Mutating a nanobody against a toxin-antitoxin repressor

The starting design is a 121-residue nanobody (VHH) that takes up no reliable position on its target, the cytotoxic translational repressor of a toxin-antitoxin stability system from unclassified Candidatus Nanohaloarchaea. The target sequence may be just one domain of that protein.

Target: MNYSFKETAKNSLEELDVDEVKEILRLIEEMIEEGFSHPKVKMIKERNGDWVYRLKVDRENTNHRVFLDYVEGDIKILDIMHRDVAYEGKYGNG

Starting design: QVQLVESGGGLVQAGGSLRLSCAASGFTLSDASSRWYRQAPGKEREWVAAITSGGGSTYYADSVKGRFTISRDNAKNTVYLQMNSLKPEDTAVYYCNVLKIGYSGRTDDYWGQGTQVTVSA

The two are predicted to dock like this:
């Protein structure tokens, strides 16, 4: 199973501290190994009514939410946001 | 063999300016995001600024926003930190970091040796 980043998600990683990036990527890899039953993964409903997977990253210095889709056997990372702002837009009202 | 070499540090009076450079060899800077960090004696390393691999976006810590500017010259394979309106609390060793985030999330990160910036009152 491969995964890729949407441009917005990759750009979000490029602005973060290197240790935060590494922790986020480690959790993504852990989710890929364990599948969508991973305890940090949940399906949530977007504001527009569509469903998306959300991976929680909550570590001492890294508090982010990863939003992703599973399409045709591949994972697409859609957005990566700090927990404090993650639900203010399209992923809000959940 | 990747090397990052910082230069441009020194002693400057409060209110002054310095321009730090980070020259890269063995690696093309436009393939990765570049960052500046700083560490004062007895403190944890602090992220200061970042520039994206495409060069279209720059980001700053609140403590330096409006005073510092990160930029990159791809022809010289060098990233810069222009520091204006310097304050004594900006005194630190400044490090450049390059983080390559691969297609599948693989990362390579590289660090320079640091350059000392000292801002006198």
């Amino acid at each position: 199973m491969n995964y890729s980043f949407k441009e917005t998600a990759k750009n979000s990683l490029e602005e973060l501290d290197v240790d935060e990036v590494k922790e986020i990527l480690r959790l993504i890899e852990e989710m890929i190994e364990e599948g969508f039953s991973h305890p940090k993964v949940k399906m949530i409903k977007e504001r527009n009514g569509d469903w998306v997977y959300r991976l929680k990253v909550d570590r001492e210095n890294t508090n982010h939410r990863v939003f992703l889709d599973y399409v045709e056997g591949d994972i697409k990372i859609l957005d990566i946001m700090h927990r404090d702002v993650a639900y203010e837009g399209k992923y809000g009202n959940g | 063999q990747v090397q990052l070499v910082e230069s441009g540090g020194g002693l400057v009076q409060a209110g002054g300016s310095l321009r730090l450079s980070c020259a890269a060899s063995g690696f093309t800077l436009s393939d990765a995001s570049s960052r500046w960090y700083r560490q004062a004696p007895g403190k944890e390393r602090e992220w200061v600024a970042a520039i994206t691999s495409g060069g279209g976006s720059t980001y700053y810590a609140d403590s330096v926003k409006g005073r510092f500017t990160i930029s990159r010259d791809n022809a010289k394979n060098t990233v810069y930190l222009q520091m204006n309106s310097l304050k004594p609390e900006d005194t630190a060793v400044y490090y450049c970091n390059v983080l390559k985030i691969g297609y599948s999330g693989r990362t390579d990160d590289y660090w320079g040796q640091g350059t000392q910036v000292t801002v006198s009152a």

All structures and binding effects here are computed from a model of the interface, and none is measured. Residues are numbered sequentially along each chain, without an antibody numbering scheme. Each round mutates the nanobody's best version so far, called the baseline, and is compared with it.

1. What happens with p.Thr28Ile in CDR1 and p.Tyr59Arg in CDR2, where neither old residue has a dependable contact? The pair is predicted to boost binding greatly and becomes the baseline. Arg59 packs against target Glu15 and forms a salt bridge with it, while the nanobody's Ile28 makes no consistent contact. The charge pairing plausibly anchors the pose, though neither mutation is tested alone.

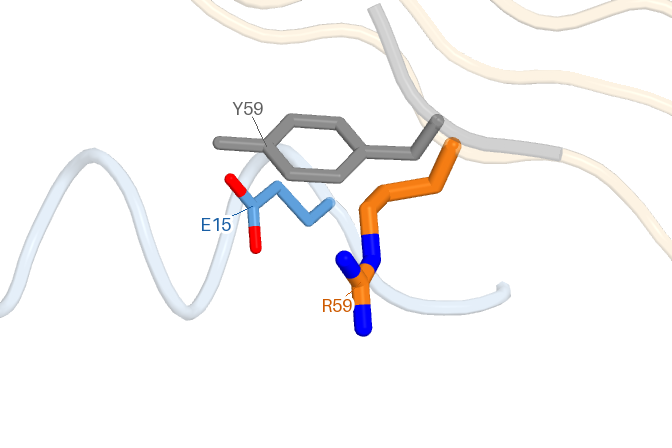
p.Tyr59Arg beside target Glu15, with the old side chain gray, the new one orange and target residues blue. Throughout, dashed lines are the polar contacts of just the one model drawn; the text goes by what most predictions agree on, which may be fewer bonds.

2. How does CDR3 take p.Ile101Phe with p.Thr107Val? Ile101 rests on target Phe5, Leu13 and Val21, and Thr107 grazes target Lys22 and Leu25. This variant is predicted to bind far more weakly and is dropped. Phe101 trades target Val21 for Lys10, Val107 meets target Phe5 and Leu25, and Leu99 leaves target Val18. The added hydrophobic bulk may reseat the loop less favorably.

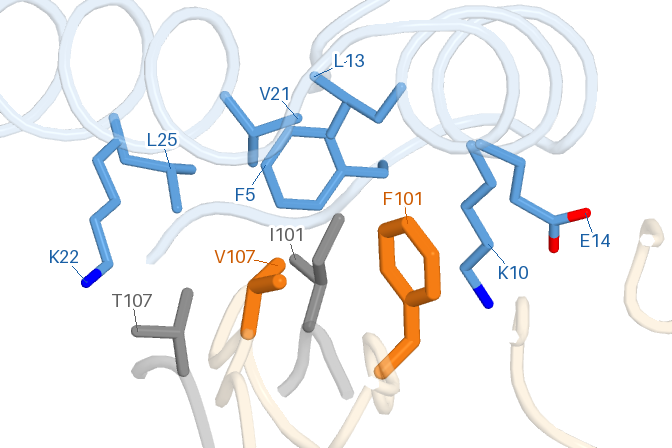
p.Ile101Phe and p.Thr107Val with target Phe5, Lys10, Leu13, Glu14, Val21, Lys22 and Leu25.

3. What comes of p.Thr52Lys in CDR2 and p.Asn97Phe in CDR3? Thr52 lies against target Glu14, and Asn97 brushes target Val18. Together they are predicted to diminish binding sharply, so the baseline stays. No reliable pose remains. Lysine complements glutamate in charge, but either larger side chain might fail to fit.

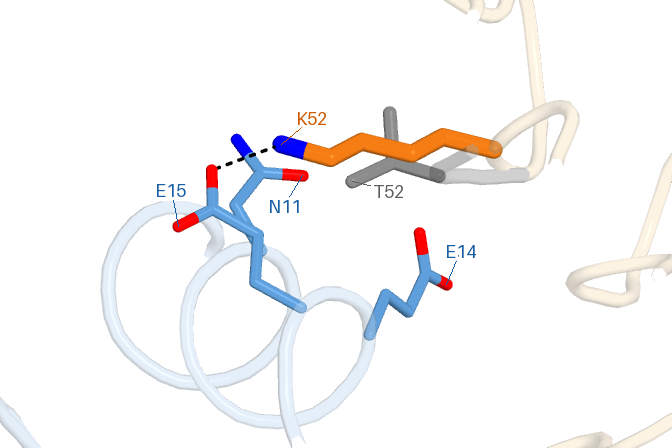
p.Thr52Lys near target Asn11, Glu14 and Glu15.

4. What does p.Gly102Asp do at a CDR3 position that only skims target Phe5? Predicted binding is essentially unchanged, and glycine stays. Asp102 lightly touches target Phe5 and Lys10. Tyr103 gains hydrogen bonds to target Glu7 and the Phe5 backbone, but Ser104 loses some of its hold on target Tyr3, so the changes may cancel.

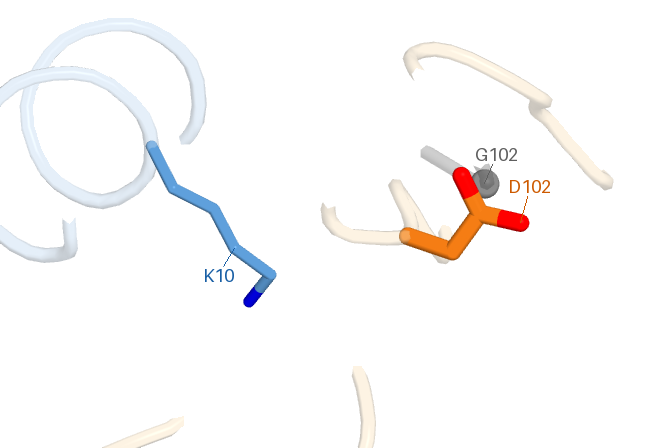
p.Gly102Asp beside target Lys10.

5. How do p.Ser104Asn and p.Asp109Glu fare in CDR3? Ser104 packs on and hydrogen-bonds with target Tyr3, a strand residue, while Asp109 forms a salt bridge with target Lys22. The design is predicted to bind more tightly, and both mutations enter the baseline. Asn104 keeps a backbone hydrogen bond to Tyr3, Glu109 keeps the bridge, and Arg35 now packs on target Val18. Glutamate's extra reach may let the loop sit more comfortably, though this round cannot divide the credit.

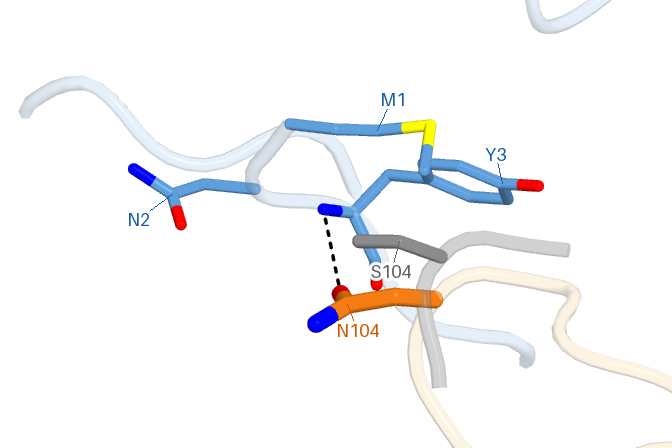
p.Ser104Asn with target Met1, Asn2 and Tyr3.

6. What follows from p.Gly102Tyr and p.Glu109Val, replacing a light touch on target Phe5 and the bridge to target Lys22? They are predicted to diminish binding, and neither is kept. Tyr102 still only skims Phe5, and Val109 just reaches target Val18 and Lys22. Losing the charge pair is a likely cost, although the tyrosine could contribute.

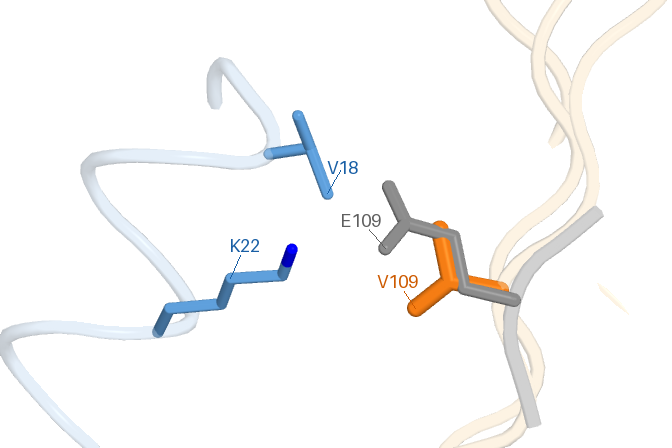
p.Glu109Val near target Val18 and Lys22.

7. What is the effect of p.Ser57Asp in CDR2 with p.Leu99Lys in CDR3? Ser57 packs on and hydrogen-bonds to target Glu15, and Leu99 sits on target Val21. Predicted binding falls steeply, and the pair is discarded. The model finds no settled pose. Aspartate could repel Glu15, and lysine would put a charge on a hydrophobic patch; either might suffice.

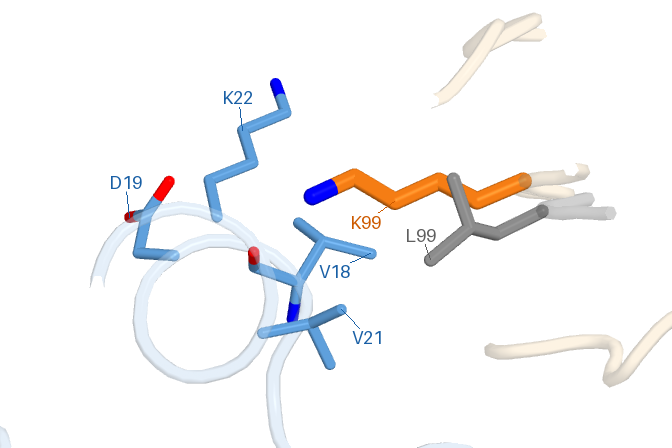
p.Leu99Lys laid onto the baseline pose, with target Val18, Asp19, Val21 and Lys22.

8. How does the design respond to p.Ile51Pro in CDR2 and p.Asn104Asp? Ile51 grazes target Glu14, and Asn104's backbone bonds to target Tyr3. The variant is predicted to bind much more weakly and is set aside. Pro51 brushes target Glu15, Asp104 loses the Tyr3 bond, and Thr52 and Ser53 lose contacts with Glu14. Proline may distort CDR2, but the aspartate's share is unknown.

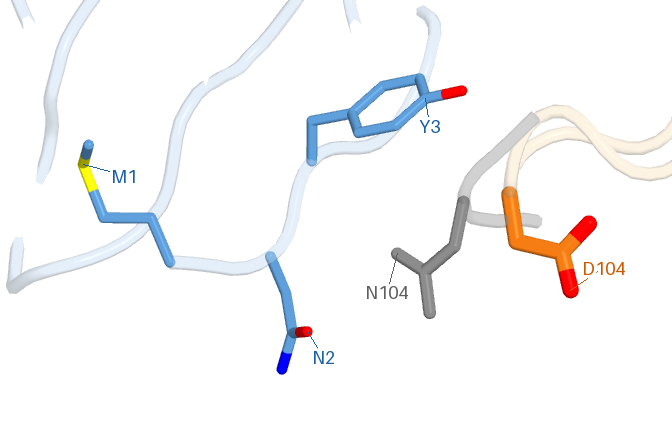
p.Asn104Asp with target Met1, Asn2 and Tyr3.

9. What does an extra methyl group do in p.Ser33Thr, where the CDR1 serine nestles against target Glu14? It is predicted to diminish binding, so serine stays. Thr33 hydrogen-bonds to the Glu14 backbone, but Thr52 comes off that residue and Trp47 comes off target Asp17. The branched side chain probably nudges a close-fitting surface out of place.

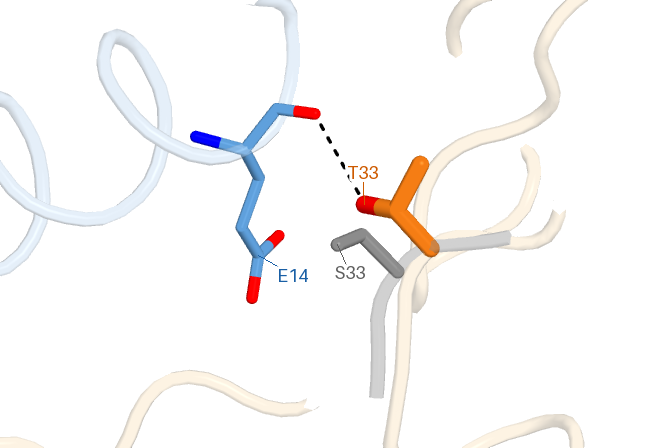
p.Ser33Thr beside target Glu14.

10. What about p.Ser33Tyr with p.Gly102Arg, at positions lying against target Glu14 and just touching target Phe5, respectively? A large predicted loss of binding leaves the baseline as it is. The nanobody no longer has a defined placement. Tyrosine may overfill the space at position 33, and arginine could be repelled by target Lys10.

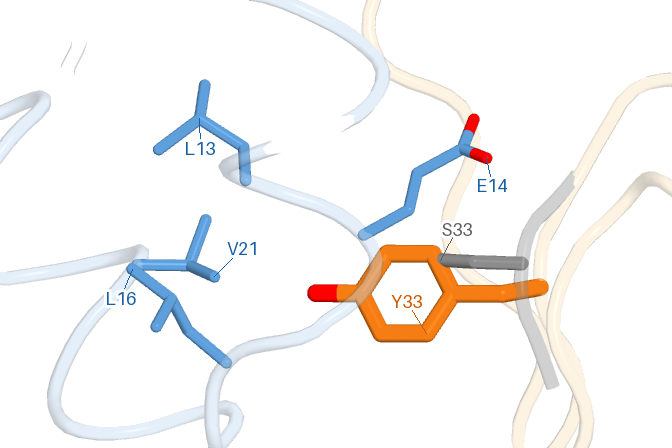
p.Ser33Tyr among target Leu13, Glu14, Leu16 and Val21.

11. What does p.Gly102Asp do now that Asn104 and Glu109 are present, with the glycine still skimming target Phe5? It is predicted to boost binding and joins the baseline. Asp102 itself only brushes target Phe5 and Lys10, but Tyr103 gains packing and a backbone hydrogen bond with Phe5, and Leu99 packs on target Val18. Aspartate may steady the loop near the positive Lys10. Compared with round 4, this shows that a mutation's value can depend on the surrounding sequence.

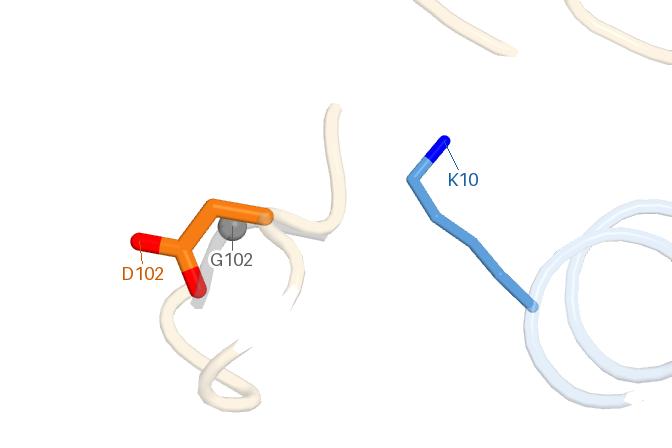
p.Gly102Asp next to target Lys10.

12. How does p.Glu109Asp, shortening the partner of target Lys22, compare? This reversion is predicted to bind more weakly, and glutamate is retained. Asp109 still forms the salt bridge, so the contacts do not explain the difference. The longer side chain may simply reach with less strain.

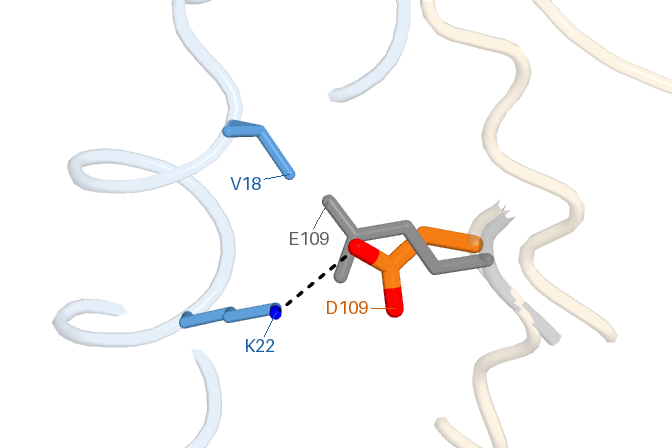
p.Glu109Asp near target Val18 and Lys22.

13. What results from p.Ile51Arg, where isoleucine has only a glancing contact with target Glu14? Predicted binding holds about level, and the baseline keeps isoleucine. Arg51 has no lasting target contact. Ser33 gains a hydrogen bond to the Glu14 backbone, while Arg35 loses its bonds to the target's Leu13 and Glu14 backbone. Position 51 probably adds little to the interface directly.

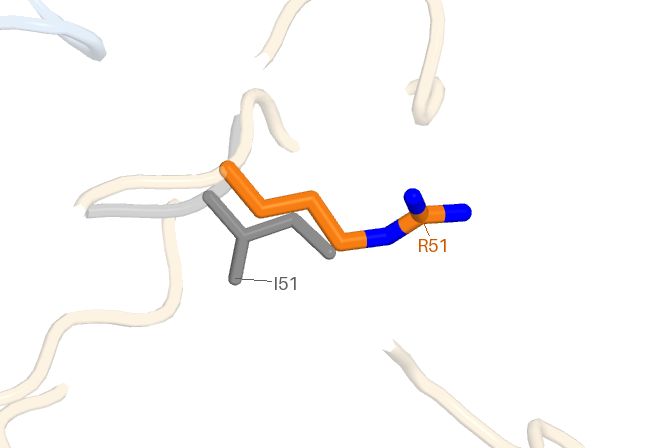
p.Ile51Arg, with no target residue close enough to draw.

14. Where do p.Ile51Leu and the CDR3 mutation p.Gly105Leu lead? Ile51 grazes target Glu14, and Gly105 lies lightly against target Tyr3, Phe5 and Leu25. The combination is predicted to diminish binding greatly and is not kept. Leu51 has no steady contact. Leu105 packs on target Tyr3, Phe5, Ile28 and Glu29, but Arg45 loses its salt bridge to target Asp19. The new side chain may lever the nanobody out of position.

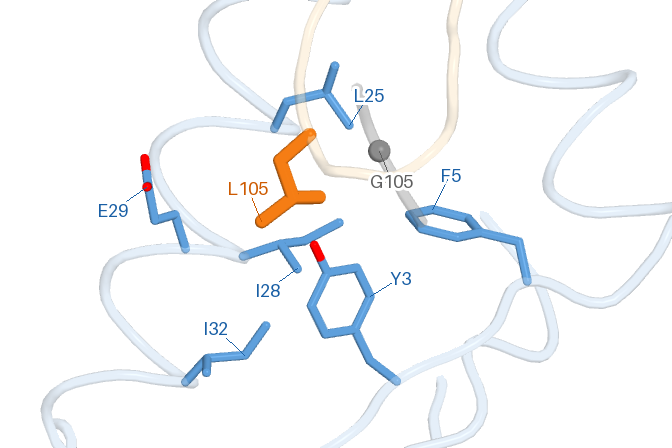
p.Gly105Leu with target Tyr3, Phe5, Leu25, Ile28, Glu29 and Ile32.

15. How do p.Ser33Asn and p.Ile51Thr play out, given that Ser33 packs on target Glu14 and Ile51 hardly reaches it? Much weaker binding is predicted, and both are dropped. Asn33 bonds to the Glu14 backbone, and Thr51 makes no stable contact. As in round 9, Thr52 leaves Glu14 and Trp47 leaves target Asp17, suggesting crowding at position 33, though Thr51 may add to the loss.

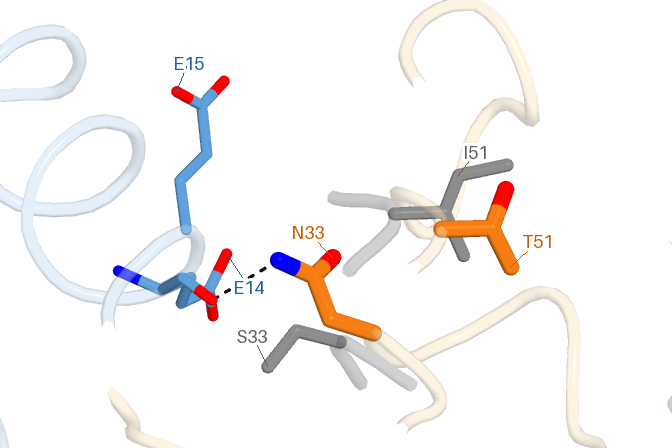
p.Ser33Asn and p.Ile51Thr near target Glu14 and Glu15.

16. What does p.Gly105Met do alone, where glycine brushes target Tyr3, Phe5 and Leu25? It is predicted to diminish binding severely, so glycine remains. Met105 packs on those residues and target Ile28, yet Tyr103 loses its hydrogen bonds to target Phe5 and Glu7. The new packing seems to come at the expense of the loop's alignment.

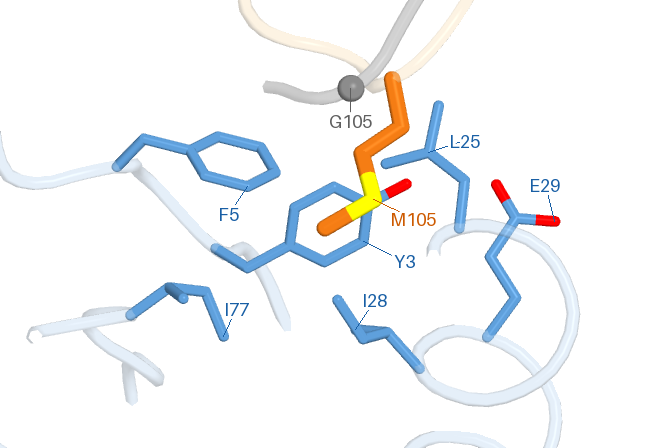
p.Gly105Met with target Tyr3, Phe5, Leu25, Ile28, Glu29 and Ile77.

17. And what of p.Gly105Asp, a shorter, charged replacement beside the same target residues? This design is predicted to bind far more weakly and is passed over. Asp105 finds no consistent partner, and Tyr103 again loses its bonds to target Phe5 and Glu7. Since hydrophobic and acidic replacements both fare poorly, the loop probably relies on glycine's small size or backbone freedom.

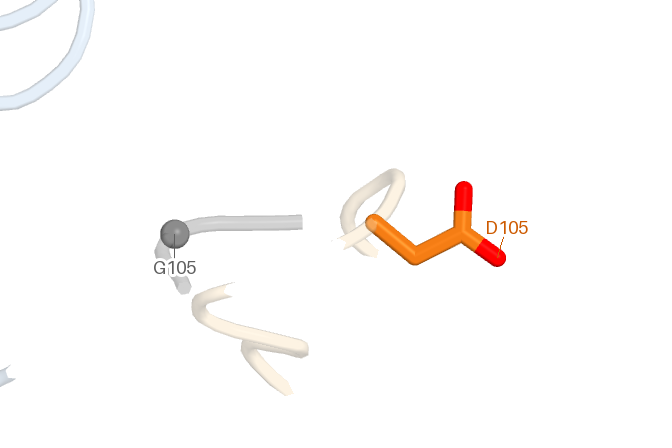
p.Gly105Asp, with the baseline nanobody laid onto the variant's pose and no target residue near enough to draw.

18. What happens when p.Ser33Asp replaces the serine resting on target Glu14? Predicted binding drops sharply, and the baseline stands. No dependable pose emerges. Aspartate likely adds charge repulsion from Glu14 to the crowding suspected for the other replacements here.

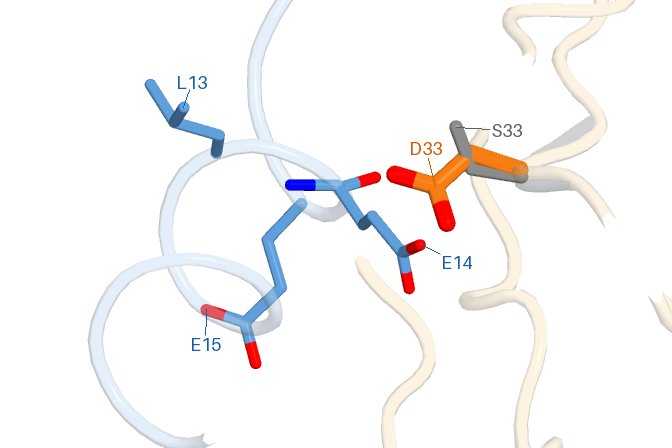
p.Ser33Asp laid onto the baseline pose, with target Leu13, Glu14 and Glu15.

The best design overall comes from round 11 and carries p.Thr28Ile, p.Tyr59Arg, p.Gly102Asp, p.Ser104Asn and p.Asp109Glu. It has a confidently modelled interface and is predicted to bind far more tightly than the start.

Final design: QVQLVESGGGLVQAGGSLRLSCAASGFILSDASSRWYRQAPGKEREWVAAITSGGGSTRYADSVKGRFTISRDNAKNTVYLQMNSLKPEDTAVYYCNVLKIDYNGRTDEYWGQGTQVTVSA

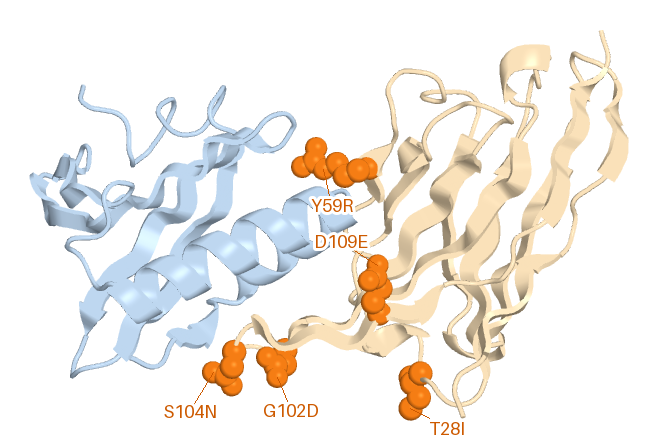
The whole final complex, with the target pale blue, the nanobody pale orange and side chains that differ from the start as orange spheres.

The predictions favor a binder that meets the target's acidic Glu14 to Asp19 stretch with small polar residues and arginines. Ser33, Thr52 and Ser53 fit against target Glu14, while Ser57 and Arg59 engage target Glu15. Arg35 bonds to the target backbone, framework Tyr37 and Trp47 cover target Asp17, and Arg45 pairs with target Asp19. Among these, only position 33 is varied alone.

In CDR3, the predictions favor keeping aliphatic Leu99 and Ile101 on target Val18, Val21 and Leu13, and the backbones of Tyr103 and Asn104 bonded to the target strand at Phe5 and Tyr3. With Asn104 present, they prefer aspartate at 102 and glutamate at 109, which pairs with target Lys22. They disfavor residues larger than serine at 33, replacements for Gly105, added acids facing target Glu14 or Glu15, and new packing that displaces existing contacts.